Scientist: The target is a predicted phage recombinase of the RecA/RadA family, from Alphaproteobacteria.

Target sequence: MKNYVQPGEHLTLTMAAAVVSGQLVRVGSIVGVAQGNAAEGEDVVLVRRGVFDLPKTAAQAWTAGAKVYLTTEGDLTTTASGNTLIGVAVEAAANPSAIGRVLLDGAIR

Starting antibody Fv, numbered sequentially along each chain: VH: QVQLQESGPGLVKPSQTLSLTCSFSGFSSSAFGPFIGWIRQPSGKGLEWLAHIKSKGSTEYNPSLKSRLTISKDTSKNQVSLKITSVTAADTAVYFCARILLAGWTEFSWGQGTLVTVSS VL: DIQMTQSTSSLSASVGDRVTITCRASQSIINYLNWYQQKPGKAVKLLIYWASNLSSGVPSRFSGSGSGTDYTLTISSLQQEDFATYFCQQHSSYPFTFGQGTKLEIK

In silico complex, binder last:
């Protein structure tokens, strides 16, 4: 198969702005966690699937299994309107916790 | 390299408004962080997180001080400002600007700090 | 608010000693804990993040451990430059809070 390139769970992409390891990054419709640091114009591997501890909207409690959406500020919320579904909460998170534990499903939306 | 520099008045009289400015370089604001925030340390006392502001302007404040704090940013100048109203001697402290990353842990990269004394 | 308690406010030790500094949270913070080093006239330096991960450029003699509510910073062989104030900080919940610090002094 001459057109197979890679599995796609990890993608190497050029960053439009500096990123740090563990940062959630959006490139168009691609959402993933940066595996390392990168300066503007440098490449980094994005991990698209897995369980991650990520920034959460503070004034919100989560239940395990709740759908989790990404805001334009880079926070995660259970509020669907105006936000992009990226996965589910794998455990409860209290109001006002700063961090939530999320399974990223790797789906493009 | 990340660089953060605090600027403040040094001395402020009681009941006035304290204004602080953080100038930063070596990183760009992005939709997903890093954030700029303020921490203070009164002489001989512990550290107190005050506030931070995200790249799109949303804010988090320490609830114990929220009624007196305003954090704002000027994206064109790469500056973040903090105002504290109605200051008293209890607000005498070293004030630190910090780059804050929330990416599964919180990483604070600190400026050198600026002393503000509240005295009549 | 989550209170962070460092029960020892100062600790005396000699160069070469093994030193441990403890930090207790008022509720479980599930490893959302950092350790910092502060010296007079110097920027505050991150040593340990996420309870046990060594920050870049930090000597390997520093280590962190613990879980739930109880955390420790260990310096395996104390060096002259390690005399400083050490404090923990939780980032599990807003407001972010700090321990009051442990000053490490020359014995």
């Amino acid at each position: 198969m001459k057109n197979y390139v890679q599995p796609g769970e990890h993608l190497t992409l050029t960053m439009a702005a500096a990123v740090v390891s563990g940062q959630l990054v959006r490139v168009g419709s691609i959402v993933g966690v940066a595996q390392g640091n990168a300066a503007e114009g440098e490449d980094v591997v994005l991990v698209r699937r897995g369980v991650f501890d990520l920034p959460k909207t503070a004034a919100q409690a989560w239940t395990a299994g709740a759908k989790v959406y990404l805001t334009t500020e880079g926070d995660l919320t259970t509020t669907a309107s105006g936000n992009t579904l990226i996965g589910v909460a794998v455990e409860a998170a209290a109001n006002p916790s700063a961090i939530g534990r999320v399974l990223l499903d790797g789906a493009i939306r | 390299q990340v660089q953060l520099q605090e600027s403040g008045p040094g001395l402020v009289k009681p009941s006035q408004t304290l204004s602080l400015t953080c100038s930063f370089s070596g990183f760009s604001s992005s939709a997903f962080g890093p954030f700029i925030g303020w921490i203070r340390q009164p002489s001989g006392k512990g550290l107190e997180w005050l506030a931070h502001i995200k790249s799109k302007g949303s804010t988090e404040y320490n609830p114990s001080l929220k009624s007196r704090l305003t954090i704002s940013k000027d994206t064109s100048k790469n500056q973040v400002s903090l105002k504290i109203t109605s200051v008293t001697a209890a607000d005498t402290a070293v004030y630190f600007c910090a780059r804050i990353l929330l990416a599964g842990w919180t990483e604070f990269s600190w400026g050198q700090g600026t002393l503000v004394t509240v005295s009549s | 608010d989550i209170q962070m308690t460092q029960s020892t406010s100062s600790l005396s030790a000699s160069v070469g000693d093994r030193v441990t500094i403890t930090c207790r949270a008022s509720q479980s913070i599930i490893n959302y804990l950092n350790w910092y080093q502060q010296k007079p006239g110097k920027a505050v330096k991150l040593l340990i993040y996420w309870a046990s991960n060594l920050s870049s450029g930090v000597p390997s003699r520093f280590s962190g451990s613990g879980s739930g509510t109880d955390y420790t910073l260990t310096i395996s062989s104390l060096q002259q430059e390690d005399f400083a104030t050490y404090f923990c900080q939780q980032h599990s919940s807003y407001p972010f809070t700090f321990g009051q610090g442990t000053k490490l002094e020359i014995k």

All structures and outcomes here are model predictions, untested by experiment.

What does L:F96V, in the antibody's light chain, do?

Colleague: L:F96, in CDR-L3, rests against A98 of the target. The calculation disfavors valine. It finds no reliable binding arrangement for this variant, so the new contacts are unknown, and the parent sequence stays as it is.

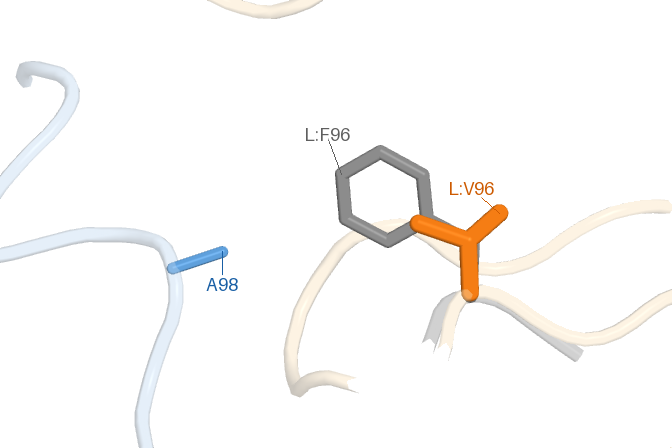
L:F96V beside target A98, with the old side chain gray, the new one orange and the target blue. The close-ups each come from a single predicted structure, whose polar contacts are dashed; a bond that most other predictions lack is treated as absent in the text.

Scientist: What about the heavy-chain substitutions H:F32M and H:K56D, together with L:H91F?

Colleague: H:F32 in CDR-H1 lies against target V25, R26, L70 and G74. H:K56 in CDR-H2 touches target E73 and hydrogen-bonds to it through the backbone, while L:H91 in CDR-L3 grazes target A98 and I99. The combination is disfavored. Again there is no dependable complex, and no single substitution can be blamed.

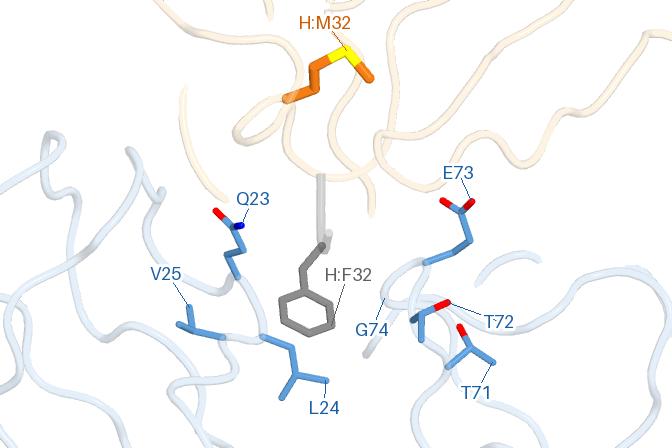
H:F32M, with the variant overlaid on the parent pose, near target Q23 to V25 and T71 to G74.

Scientist: How does H:T106F fare?

Colleague: H:T106, in CDR-H3, makes no lasting contact with the target. Phenylalanine is strongly favored by the calculation and enters the parent sequence. Its ring lies against target P55, A98 and I99, probably covering a nonpolar patch that threonine is too short to reach.

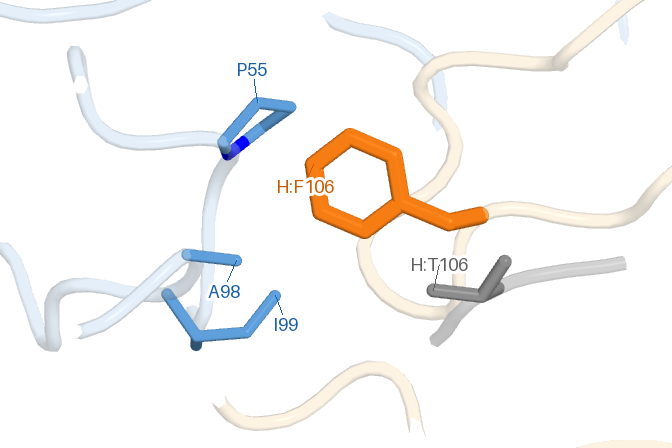
H:T106F with target P55, A98 and I99.

Scientist: And L:Y32K?

Colleague: L:Y32, in CDR-L1, hydrogen-bonds to target D53 and leans on both D53 and I99. This substitution is strongly disfavored. Lysine keeps only the I99 contact. Elsewhere, H:S58 loses a hydrogen bond to target E73, and H:L102 loses contact with target G74. One might expect lysine to pair with aspartate, but no salt bridge appears. Tyrosine's rigid ring likely provides packing while holding its hydroxyl in place.

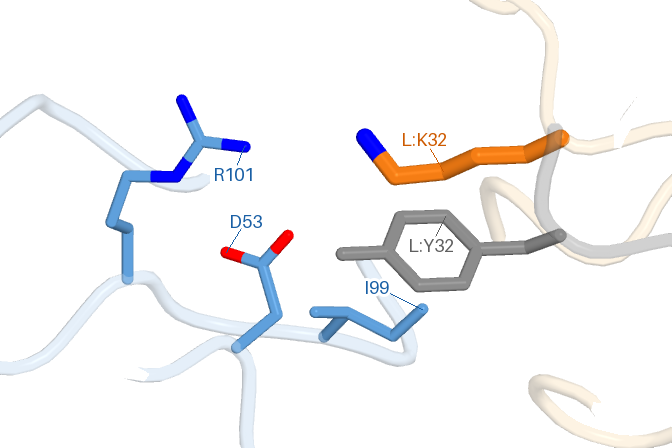
L:Y32K with target D53, I99 and R101.

Scientist: What happens with L:S92P?

Colleague: L:S92, in CDR-L3, shares a backbone-to-backbone hydrogen bond with target A98. The calculation strongly disfavors proline and cannot place the variant with confidence. Proline has no amide hydrogen and restricts backbone geometry, either of which could disrupt that pairing.

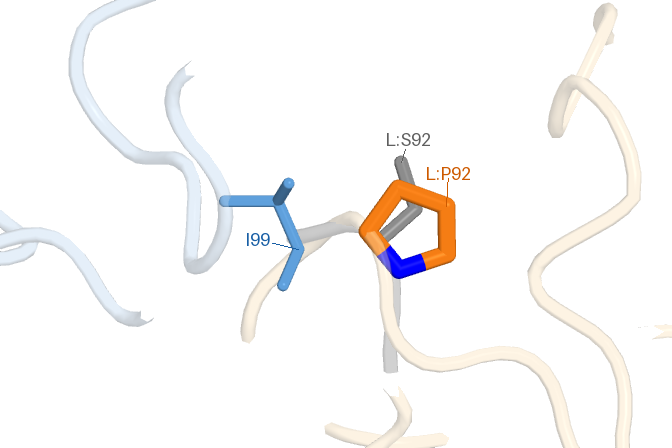
L:S92P near target I99.

Scientist: What does H:G104E do?

Colleague: H:G104, in CDR-H3, only brushes target D53, P55 and I99. Glutamate is strongly disfavored there. No trustworthy pose emerges, so the reason is conjecture: a side chain may crowd the loop, and this one would bring negative charge near D53.

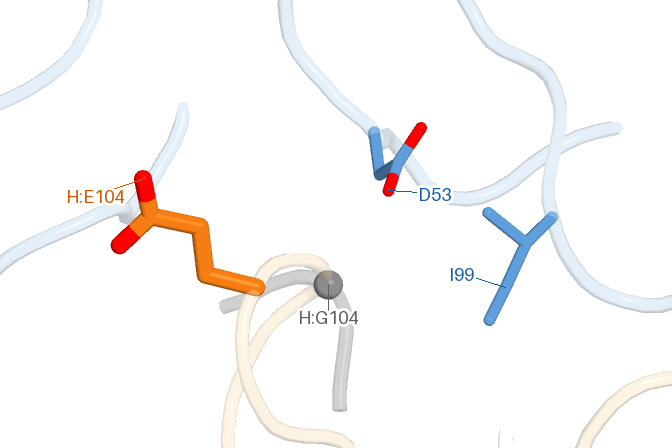
H:G104E with target D53 and I99.

Scientist: Suppose H:A31E, H:K56G and H:F106L come together.

Colleague: H:A31 in CDR-H1 has no persistent contact in this parent. H:K56 touches target T72 and E73, with its backbone bond to E73, and H:F106 covers the nonpolar patch. The variant is disfavored. H:E31 gains a salt bridge with target R26, but H:G56 hardly reaches E73 and H:L106 leaves the patch. H:F32 and H:K54 also lose contact with E73. These losses seem to outweigh the salt bridge and new hydrogen bonds elsewhere, though the individual effects cannot be separated.

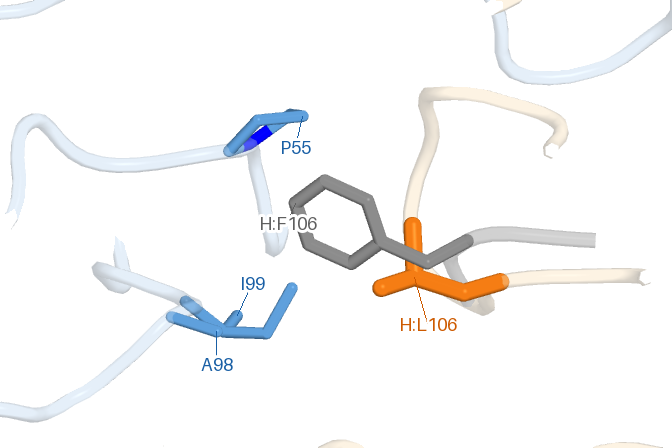
H:F106L with target P55, A98 and I99.

Scientist: What about L:H91F alone?

Colleague: The histidine just skims target A98 and I99. On its own, phenylalanine is favored, and it is carried forward. It settles against I99, and L:W50 in CDR-L2 gains contact with target D53. A less polar ring probably suits the isoleucine better. A substitution from a disfavored combination can thus be useful alone, although the parent now also contains H:F106.

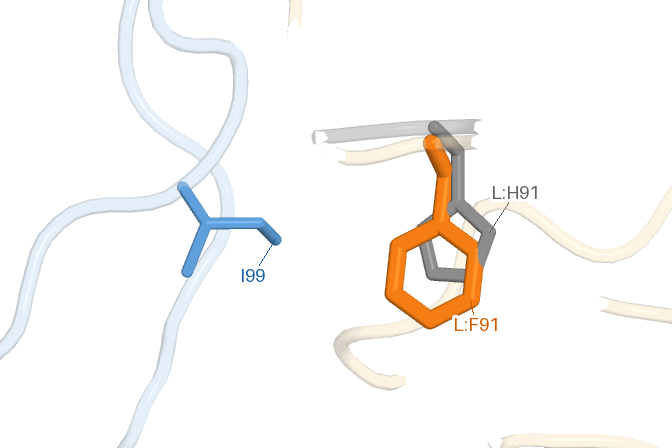
L:H91F beside target I99.

Scientist: How do H:P34Y, H:F35R and H:W105G do as a set?

Colleague: In CDR-H1, H:P34 has no stable contact and H:F35 sits against target D75. H:W105 in CDR-H3 grazes target S21. The calculation favors the set, so all three join the parent sequence. H:R35 forms a salt bridge with D75, plausibly a better match for a carboxylate than a nonpolar ring. H:Y34 lightly touches target A18 and Q23, as H:G105 does target P55 and I99. Nearby, H:G104 gains a backbone hydrogen bond with target G22 and H:L102 reaches D75. The credit belongs to the group.

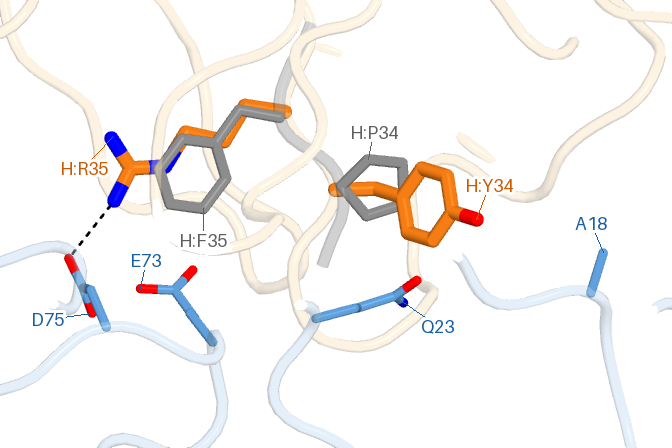
H:F35R and H:P34Y with target A18, Q23, E73 and D75.

Scientist: What is the effect of L:F96M?

Colleague: In the current parent, L:F96 has only a glancing contact with target A98. Methionine is strongly disfavored. It touches A98 just as lightly, so the local contacts do not explain the result. Farther off, H:E60 loses its hydrogen bond and packing with target A58, while H:F32 gains target L24. With valine also disfavored, the ring may serve to support neighboring loops.

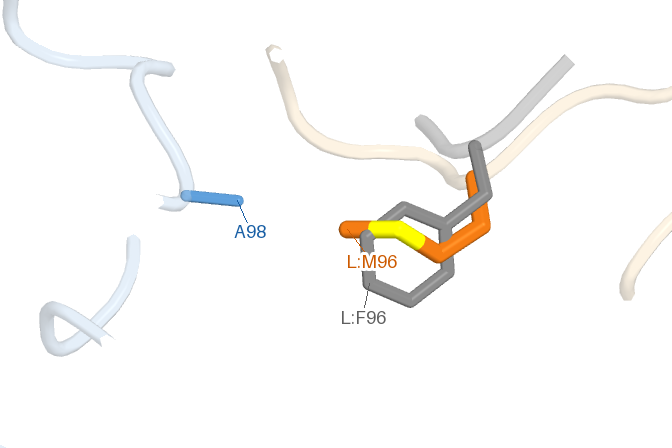
L:F96M beside target A98.

Scientist: And H:F32M with H:K56D, this time alongside H:G105F?

Colleague: H:F32 now contacts target R26, L70 and T72 to G74. H:K56 lies along T72 and E73, and H:G105 skims target P55 and I99. The calculation disfavors this variant. H:M32 touches target V25, L70 and G74, and H:F105 scarcely reaches P55. H:D56 puts a negative charge beside E73, and the hydrogen bonds from H:G57 and H:S58 to E73 disappear. Repulsion is a plausible contributor, but it is not tested separately.

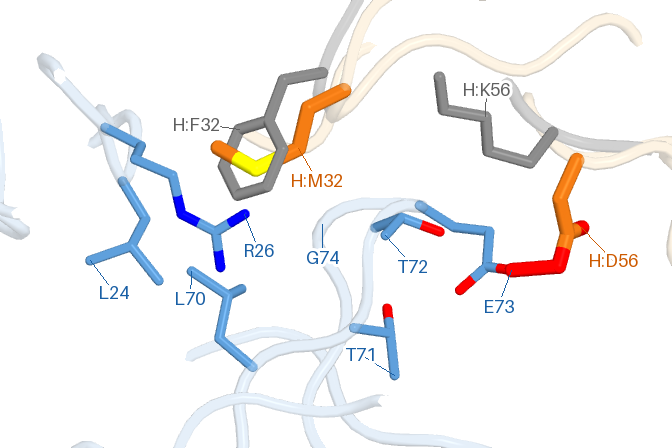
H:F32M and H:K56D with target L24, R26 and L70 to G74.

Scientist: What does H:F106L do by itself?

Colleague: The phenylalanine spans target P55, A98 and I99. Replacing it is strongly disfavored. Leucine holds no consistent contact, and H:L102 loses target D75. Since threonine also misses the patch, the position seems to need the reach and broad face of a ring, beyond simple hydrophobicity.

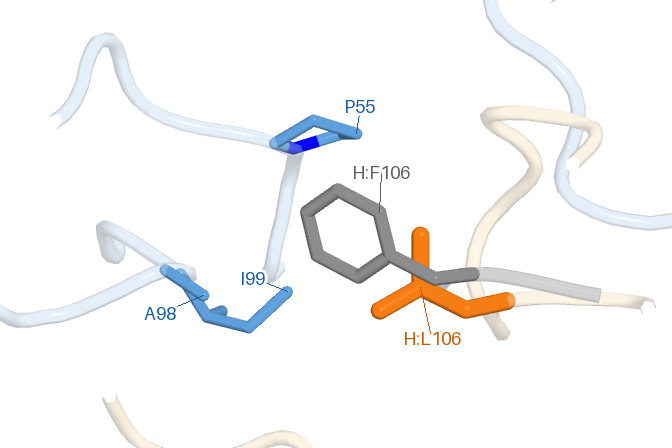
H:F106L shown near target P55, A98 and I99.

Scientist: How about H:A103M?

Colleague: H:A103, in CDR-H3, sits lightly along target V20 to Q23. Methionine is disfavored by the calculation. It makes firmer contact with V20, and some contacts form elsewhere, but H:G33 loses its backbone bond with target E73 and H:E60 its bond to target A58. The larger side chain may shift the antibody enough to disturb those bonds.

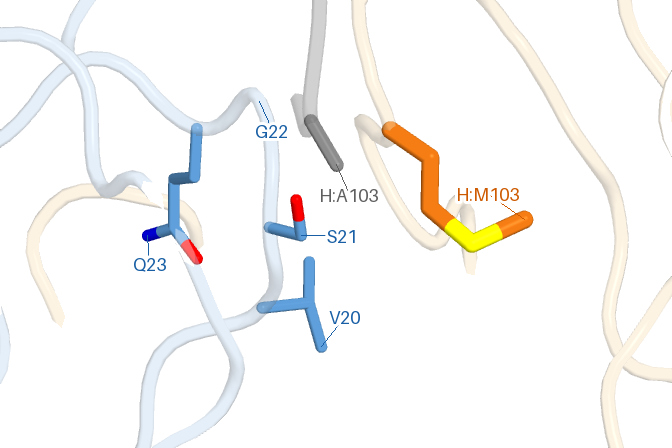
H:A103M with target V20, S21, G22 and Q23.

Scientist: What comes of combining H:R35T, H:A103V and L:S92V?

Colleague: H:R35 pairs with target D75, H:A103 brushes target V20 to Q23, and L:S92 bonds to the backbone of target A98. Together the substitutions are strongly disfavored. H:T35 loses the salt bridge, H:V103 presses against V20 and Q23, and L:V92 retains the backbone bond. The same H:G33 and H:E60 hydrogen bonds vanish as with H:A103M, so both added bulk and the missing charge could contribute.

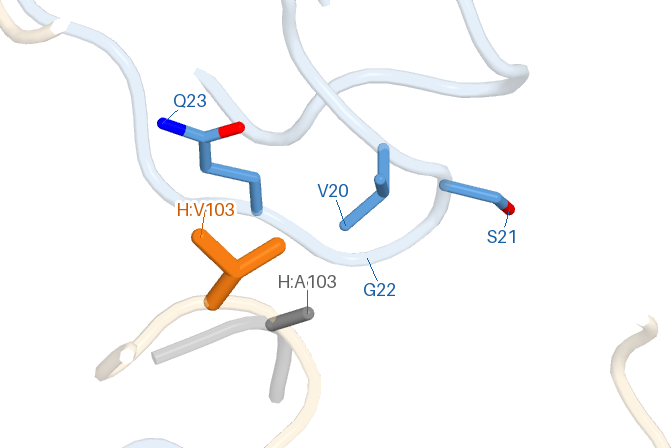
H:A103V with target V20, S21, G22 and Q23.

Scientist: And H:F32S, H:L102H and H:G104R?

Colleague: H:F32 lies against target R26, L70 and T72 to G74. H:L102 in CDR-H3 touches target P55 and D75, and H:G104 bonds to the backbone of target G22. The calculation strongly disfavors this trio. Serine makes only faint contacts, histidine keeps P55 but not D75, and arginine merely grazes target S21, without the G22 bond. Lost packing and backbone pairing probably both matter, in unknown proportions.

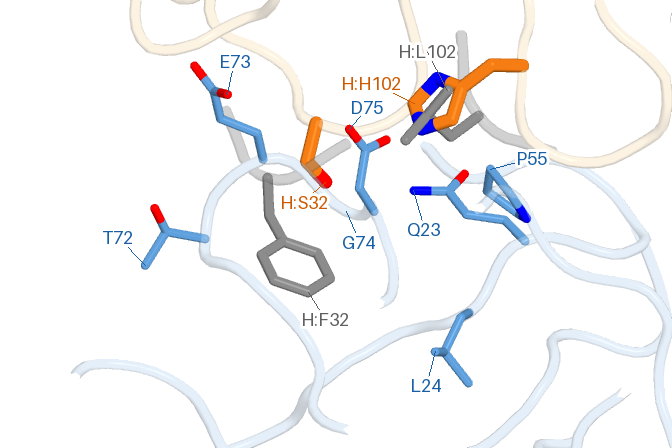
H:F32S and H:L102H with target Q23, L24, P55 and T72 to D75.

Scientist: What happens with H:G105I?

Colleague: The glycine has marginal contact with target P55 and I99. Isoleucine is disfavored. It finds no steady partner, and H:L102 loses target D75. Tryptophan and phenylalanine also made little contact here, suggesting that bulk adds little and that glycine's flexibility may help the loop fit.

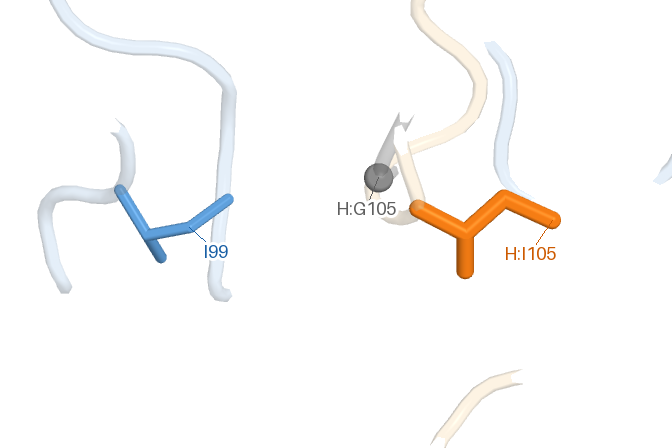
H:G105I near target I99.

Scientist: How does the variant with H:R35F, H:G57S and L:Y32D fare?

Colleague: H:R35 makes the salt bridge to target D75, and the backbone of H:G57 in CDR-H2 bonds to target E73. L:Y32 engages target D53 and I99. This variant is strongly disfavored, and its placement is too uncertain to read contacts from. Removing a positive charge near D75 and adding a negative one near D53 could both hurt, but neither is isolated.

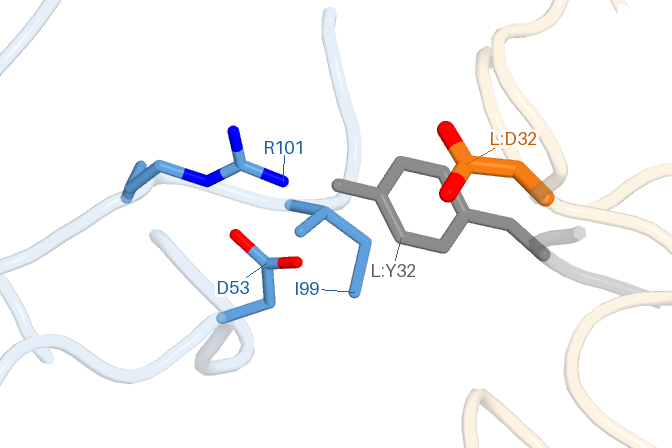
L:Y32D with target D53, I99 and R101.

Scientist: Which sequence is best overall?

Colleague: The one carrying H:P34Y, H:F35R, H:W105G, H:T106F and L:H91F. The calculation strongly favors it over the start and models its interface with confidence.

Its sequence: VH: QVQLQESGPGLVKPSQTLSLTCSFSGFSSSAFGYRIGWIRQPSGKGLEWLAHIKSKGSTEYNPSLKSRLTISKDTSKNQVSLKITSVTAADTAVYFCARILLAGGFEFSWGQGTLVTVSS VL: DIQMTQSTSSLSASVGDRVTITCRASQSIINYLNWYQQKPGKAVKLLIYWASNLSSGVPSRFSGSGSGTDYTLTISSLQQEDFATYFCQQFSSYPFTFGQGTKLEIK

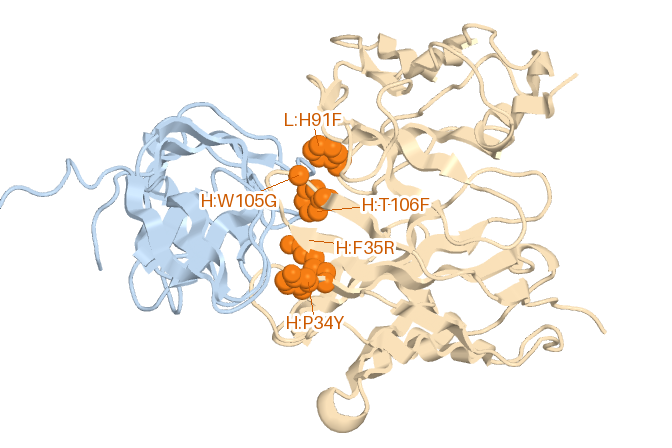
The final complex, with the target pale blue, the antibody pale orange and side chains that differ from the start as orange spheres.

Scientist: So what does this target want from a binder?

Colleague: The predictions favor aromatic rings around target P55, A98 and I99. Single substitutions support H:F106 and L:F91, as well as L:Y32, which also hydrogen-bonds to target D53. L:F96 is preferred despite little direct contact.

Around the target's acidic E73 and D75, the favored design presents positive side chains: H:R35 and H:K54 form salt bridges with D75, and H:K56 lies along E73. H:F32, H:L101, H:L102 and L:Y94 add packing, while H:G33, H:G104, L:S92 and L:Y94 pair with the target backbone. Most of these roles rest on modelled contacts or grouped substitutions, so they are less certain.

The predictions also favor keeping H:A103, H:G104 and H:G105 small. They argue against proline in place of L:S92, against trading the key rings for nonaromatic side chains and, more tentatively, against new acidic residues beside target D53 or E73.